The site on SepF, a cell division protein from a Candidatus Lokiarchaeota archaeon, posed a problem of mixed chemistry. Hydrophobic side chains from its helices and strands lay among both acidic and basic residues, so a nanobody had to cover a greasy surface while accommodating charges of either sign. All structures and binding outcomes here were predicted, and none was measured.

Target sequence, possibly a single domain: MKITAEEKQVNPPVYIRKLELQDQRDLKHISENLAKNRILFVQTRLFFEQHQHDLITLKNTMNKLKQICMRHGGSVGRIGDDILVLTPNDQIKLY

Starting nanobody: EVQLVESGGGLVQAGGSLRLSCAASGFTLSRAYTTWYRQAPGKEREWVAAIFLRGRTNYADSVKGRFTISRDNSKNTVYLQMNSLKPEDTAVYYCNVFGLSEDVDVVDYWGQGTQVTVSS

In silico complex, binder last:
Amino acid sequence: MKITAEEKQVNPPVYIRKLELQDQRDLKHISENLAKNRILFVQTRLFFEQHQHDLITLKNTMNKLKQICMRHGGSVGRIGDDILVLTPNDQIKLY
Amino acid sequence: EVQLVESGGGLVQAGGSLRLSCAASGFTLSRAYTTWYRQAPGKEREWVAAIFLRGRTNYADSVKGRFTISRDNSKNTVYLQMNSLKPEDTAVYYCNVFGLSEDVDVVDYWGQGTQVTVSS
Repeated sequence: MKITAEEKQVNPPVYIRKLELQDQRDLKHISENLAKNRILFVQTRLFFEQHQHDLITLKNTMNKLKQICMRHGGSVGRIGDDILVLTPNDQIKLY
Repeated sequence: EVQLVESGGGLVQAGGSLRLSCAASGFTLSRAYTTWYRQAPGKEREWVAAIFLRGRTNYADSVKGRFTISRDNSKNTVYLQMNSLKPEDTAVYYCNVFGLSEDVDVVDYWGQGTQVTVSS
């Protein structure tokens, strides 16, 4: 007897990925993951530690991150002290 | 709504000690980076010390070994313990808070400053 399990086509899985933000170069990687419809948990501790003397860089990078997320239709939220959650589209909402 | 109140400045002889306080209201300091800056007359503002979200500290080379930054979360207050003070430490000391708001904006709040004067 052969047992075949075939899942019916439903909504594709939504993946969650943890990433680290260290500097502006990581923004491209974040954008690529959002384009793949992934929910991102972004650790920001190293970013703030590495740029602690440069508020301009901190502000500019964070603004770019928010703009990238908005361009994909997503939102940026805060979890705890140093983790951001980024949603990849307007169907996944933060409250 | 956010207020930072610095205190503890004053006149002290070289070799002496002072403890500065930065008490916050309207914002939780354990969720932000707190930094002490100082500005002597005619000079640019200088970074002095920082305490990070989880309590890690960092210091300017000019104050390492003499100054200690700490945080009391129950009082929502950051301290700068200044030992072995030198005339070169004379400045207005500012408390700065930066980090992320709940709306994920970089926040940047400053106190009014407290004068530290170190005489010979």

Numbering runs sequentially along each chain rather than by an antibody scheme. Residues belong to the nanobody unless identified as the target's, and each mutant was built on and compared with the best design so far.

The first mutant, F98H, changed a CDR3 ring that packed against target F48, Q52, L55 and L58. It was expected to be a stronger binder and was kept. Histidine lost target L55, but E102 gained a salt bridge to target R78 and V106 reached target L58, so the benefit may have come from the loop resettling.

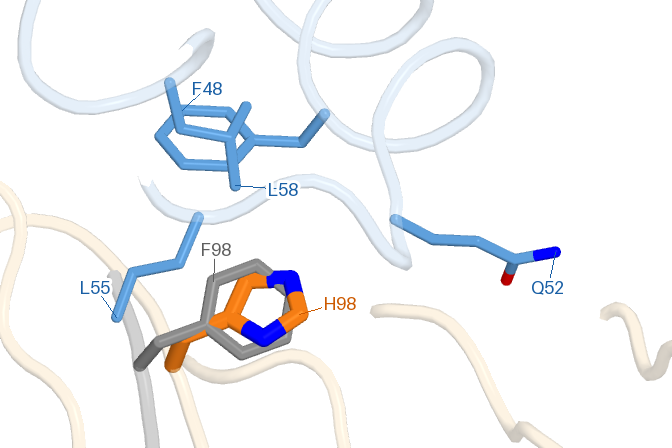
F98H beside target F48, Q52, L55 and L58, with the old side chain gray, the new one orange and target residues blue. Here and below, any dashes link polar atoms that lie close in one sampled model; the discussion ignores those that don't recur across predictions.

S101F and D105E replaced a CDR3 serine that grazed target R78 and an aspartate salt-bridged to target K66. By the model, this mutant was far less likely to bind. The ring gained no real contact, and the longer acid lost the bridge despite keeping its charge. Either could have been responsible.

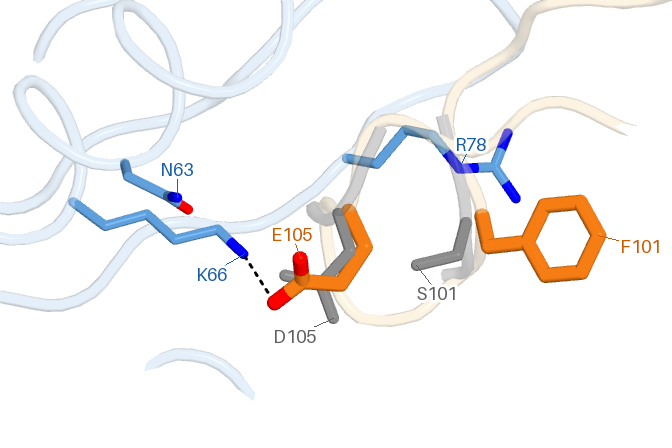
S101F and D105E with target N63, K66 and R78.

F52Y altered a CDR2 ring lying against target E49 and Q52, while H98Y replaced the histidine on target F48, Q52 and L58. A much stronger binder was expected, and both mutations were carried forward. Y52 hydrogen-bonded to target Q52, and Y98 to the backbone of target F48. Tyrosine plausibly suited these partly polar surroundings by adding a hydroxyl to ring packing, though the credit could not be divided.

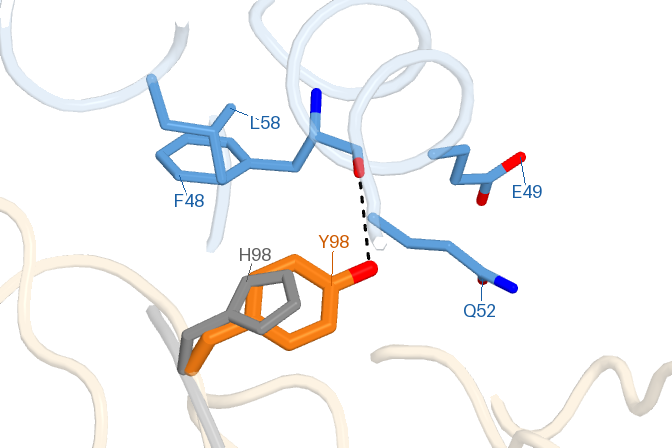
H98Y with target F48, E49, Q52 and L58.

S30R lengthened a CDR1 residue that brushed target D81, and Y52L removed the ring hydrogen-bonded to target Q52. The pair was expected to bind more weakly. R30 formed a salt bridge with target D81, but L52 held only target E49, and R31 lost its backbone hydrogen bond to target R78. The new charge pair apparently could not cover the losses.

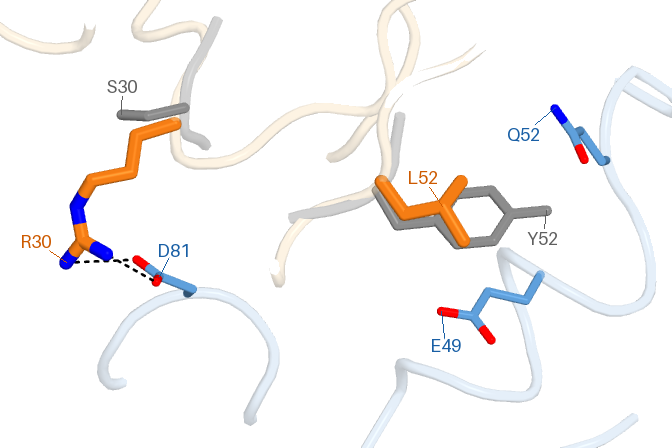
S30R and Y52L with target E49, Q52 and D81.

R31K came with D105Y, changing the arginine whose backbone bonded to target R78 and the aspartate paired with target K66. Binding became far less likely, by the model. Both links disappeared, while K31 still held a positive charge near target R78. Either loss may have contributed.

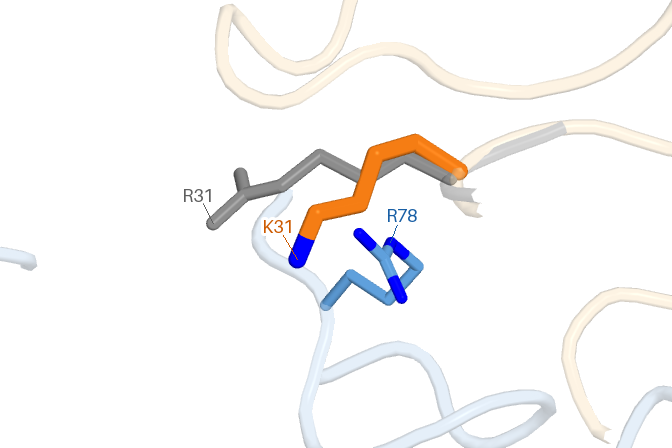
R31K near target R78, with the old binder laid onto the new pose.

Y33N shrank a CDR1 ring packed on target F48, and G99R added a side chain where glycine had skimmed that same residue. The result was expected to be a stronger binder and became the best design so far. N33 hardly touched target F48, and R99 sat near the like-charged target R78, so neither explained the gain directly. Rearrangement may have helped, since R31 now packed on target D81 and framework Y37 and W47 engaged target Q52.

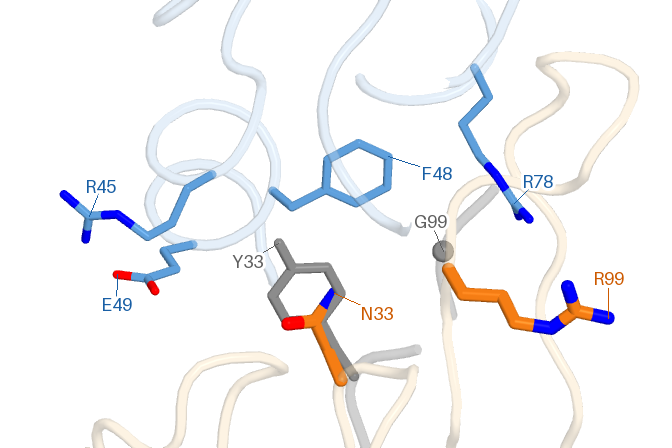
Y33N and G99R with target R45, F48, E49 and R78.

R31Y replaced the arginine now salt-bridged to target D81, and L100Y enlarged a leucine nestled among target F48, M62, R78 and L84. A far weaker binder was expected. Y100 kept those contacts and hydrogen-bonded to target T44, but the bridge vanished and V104 lost target M62 and K66. The larger ring may have displaced its CDR3 neighbor.

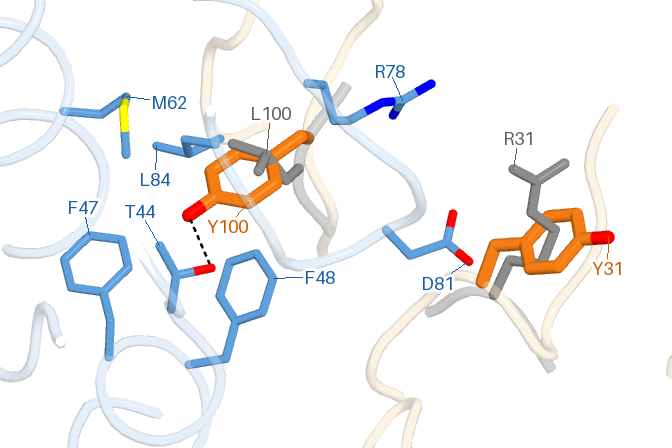
R31Y and L100Y with target T44, F48, M62, R78, D81 and L84.

R56N changed a CDR2 arginine paired with target E49 and close to target R45, while S101E changed the serine at the edge of target R78. The model rated this mutant less likely to bind. N56 made only a neutral hydrogen bond to target E49, and E101 formed no compensating bridge, suggesting a net electrostatic loss even though R99 reached target D81.

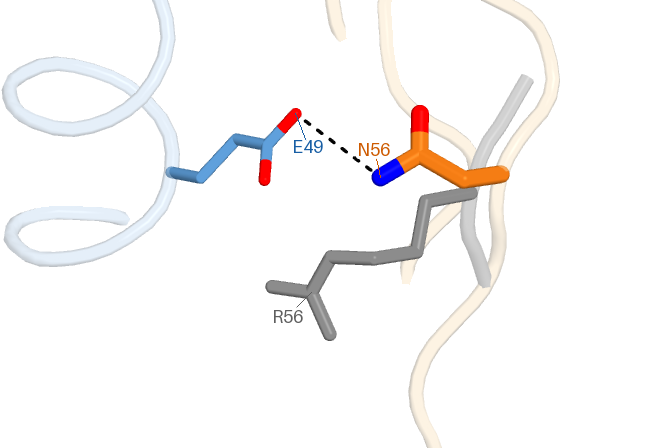
R56N beside target E49.

T28L altered a CDR1 residue with no lasting contact, and R99W removed the charge near target R78. Expected binding stayed about the same, and neither was adopted. Neither new side chain engaged the target steadily, which suggested that arginine was not essential at 99.

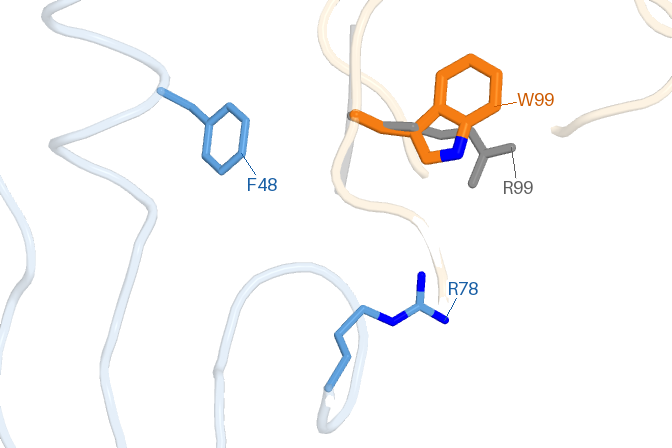
R99W with target F48 and R78.

L100D and V106L changed the leucine on target F48, M62, R78 and L84 and the valine on target F48, L58, K59 and M62. This mutant was far less likely to bind, by the model. The nanobody took a different pose, with D100 against target A35 and L106 making no steady contact. Burying a carboxylate in the original hydrophobic patch would probably have been costly, though the mutations were not separated.

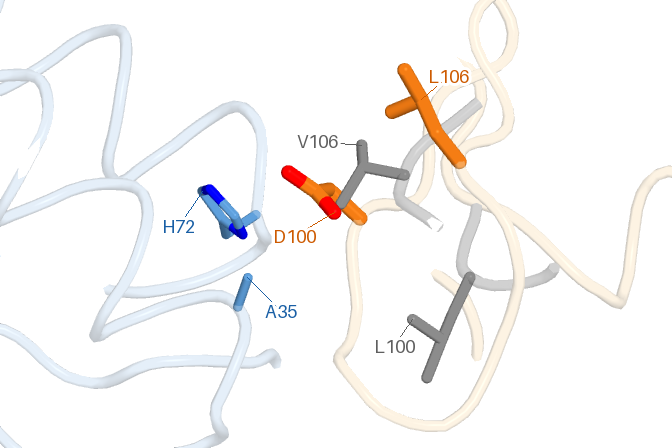
L100D and V106L with target A35 and H72, with the old binder laid onto the new pose.

V104I extended a valine resting on target M62, K66, V76, G77 and L84. It was expected to bind about equally well, so valine stayed. Isoleucine kept those contacts and the backbone hydrogen bond to target K66, and also reached target R78. There seemed to be room for the extra carbon but little reward.

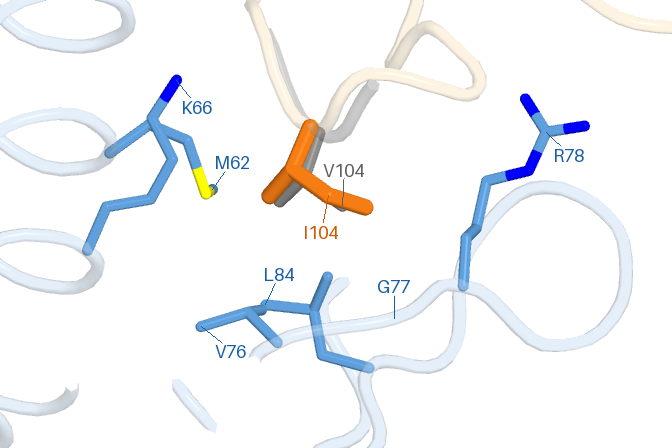
V104I with target M62, K66, V76, G77, R78 and L84.

R31N, at the salt bridge to target D81, was combined with L100Y in the patch around target F48 and M62. The expectation was a weaker binder. Again Y100 reached target T44, the bridge was lost, and V104 gave up target M62 and its hydrogen bond to target K66. The repetition pointed to crowding by tyrosine, but R31 had changed both times.

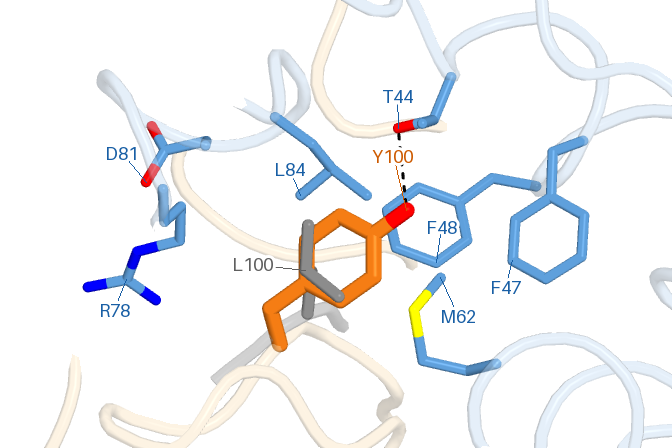
L100Y with target T44, F48, M62, R78 and L84.

Y52F removed the hydroxyl bonded to target Q52, and V106Y enlarged the valine against target F48, L58, K59 and M62. By the model, binding was less likely. F52 still packed but lacked the hydrogen bond, while Y106 traded target M62 for target L55. Either the missing hydroxyl or the added bulk could have mattered.

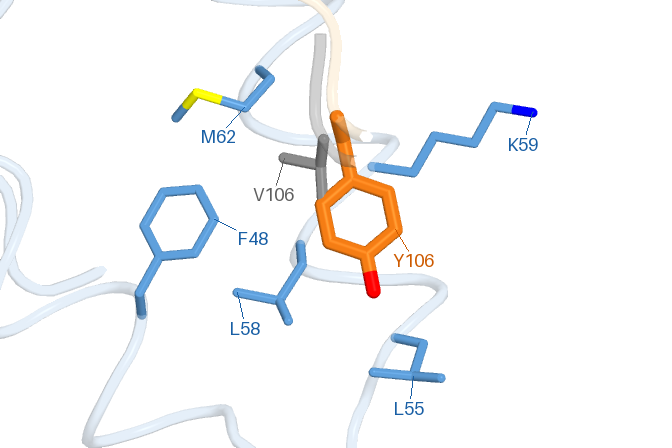
V106Y with target F48, L55, L58, K59 and M62.

N33F alone put a ring where asparagine only brushed target F48. It was expected to be a much weaker binder. F33 packed on target F48, but Y98 lost its packing on target Q52, L100 on target R78, and R54 on target R45. A ring here, acceptable in earlier designs, perhaps no longer fitted its neighbors.

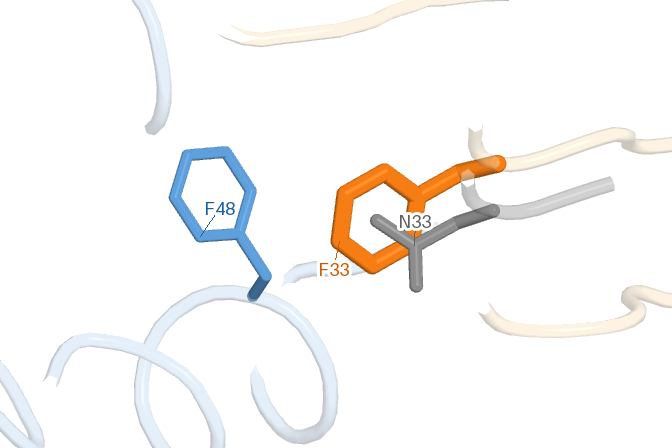
N33F beside target F48.

N58D changed a CDR2 residue on the fringe of target Q52, and R99Y replaced the arginine near target R78. The model found binding about as likely as before, and the best design so far stood. D58 and Y99 only grazed target Q52 and F48 respectively, consistent with peripheral roles.

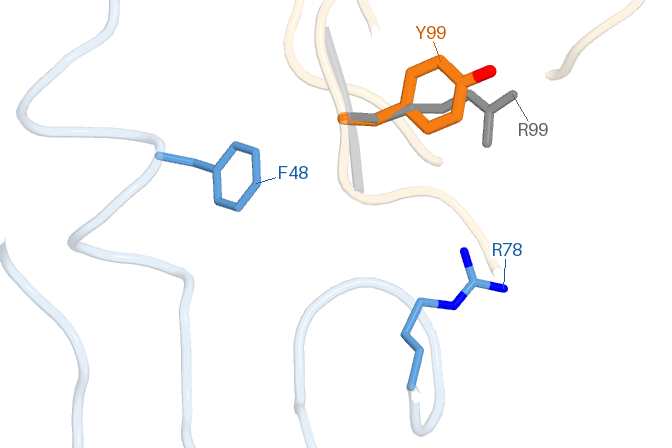
R99Y with target F48 and R78.

R54T shortened the CDR2 arginine that packed on target R45 and paired with target D82, while Y98G deleted the ring on target F48, Q52, L55 and L58. This mutant was expected to bind more weakly. T54 retained the packing without the salt bridge, and G98 made no lasting contact. Both losses plausibly counted.

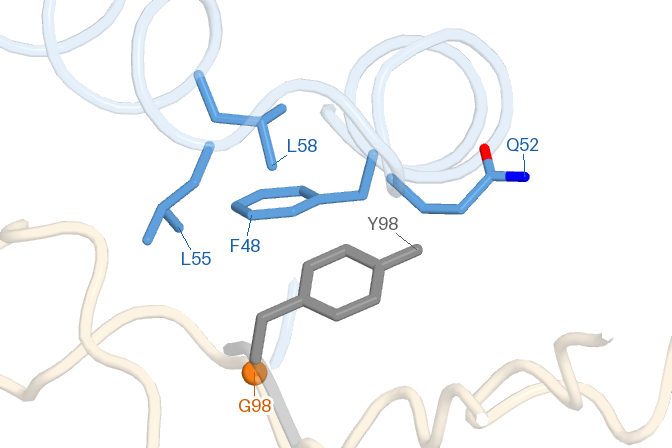
Y98G with target F48, Q52, L55 and L58.

D105N and D108S neutralized the aspartates paired with target K66 and K59. Expected binding hardly changed, and the aspartates were retained. N105 hydrogen-bonded to target K66, and S108 kept the packing on target L55. These bridges thus seemed dispensable, at least with small polar replacements.

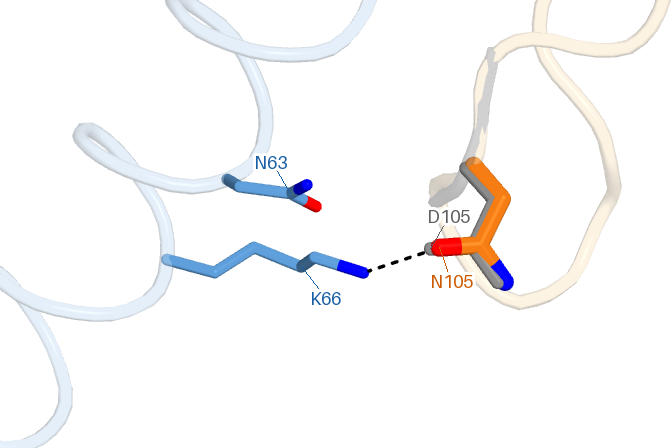
D105N with target N63 and K66.

N33F, at the light contact with target F48, was paired with R99M, at the charge near target R78. The model made this mutant far less likely to bind. F33 packed on target F48, and M99 found no steady partner. Since N33F had fared similarly alone, methionine's own effect remained unclear.

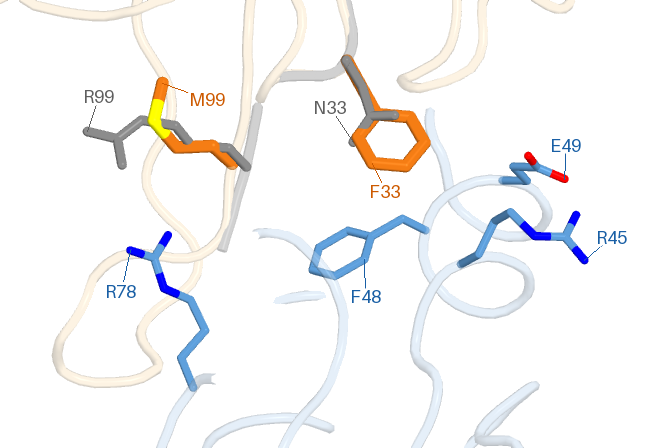
N33F and R99M with target R45, F48, E49 and R78.

R99I by itself replaced the arginine beside target R78. A far weaker binder was expected. I99 made no lasting contact, and neighboring Y98 lost both its packing and its hydrogen bond to target F48, bonding to the backbone of target Q52 instead. Because tryptophan and tyrosine had been tolerated in paired mutants, isoleucine's branching near the backbone was a likelier cause than the missing charge.

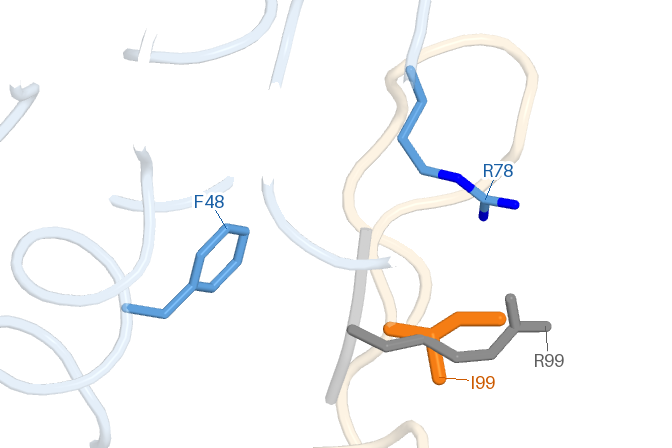
R99I with target F48 and R78.

The best design overall carried Y33N, F52Y, F98Y and G99R. It had a confidently modelled interface and was expected to be a much stronger binder than the starting nanobody.

Final sequence: EVQLVESGGGLVQAGGSLRLSCAASGFTLSRANTTWYRQAPGKEREWVAAIYLRGRTNYADSVKGRFTISRDNSKNTVYLQMNSLKPEDTAVYYCNVYRLSEDVDVVDYWGQGTQVTVSS

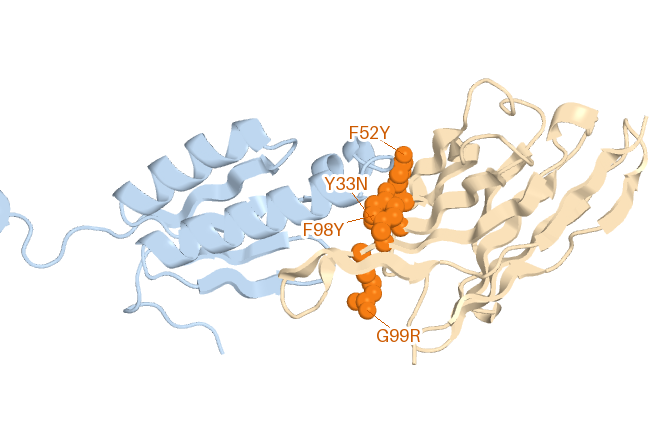
The final complex, with the target pale blue, the binder pale orange and side chains that differ from the start as orange spheres.

For this target, the predictions favored compact hydrophobic CDR3 side chains over the patch around target F48, L58, M62 and L84: leucine at 100, valine or isoleucine at 104, and valine at 106. They favored tyrosines at 52 and 98, combining packing with hydrogen bonds to target Q52 and the backbone of target F48. Arginines at 31, 54 and 56 faced target D81, D82 and E49 and appeared worth keeping, although each was changed only alongside another mutation. Aspartate or asparagine served at 105, and aspartate or serine at 108.

The predictions most clearly disfavored phenylalanine at 33 and isoleucine at 99 in this design. Paired mutants also cautioned against an acid or tyrosine at 100 and larger residues at 105 and 106. An added contact was often a poor trade in the model when it came with the loss of neighboring ones.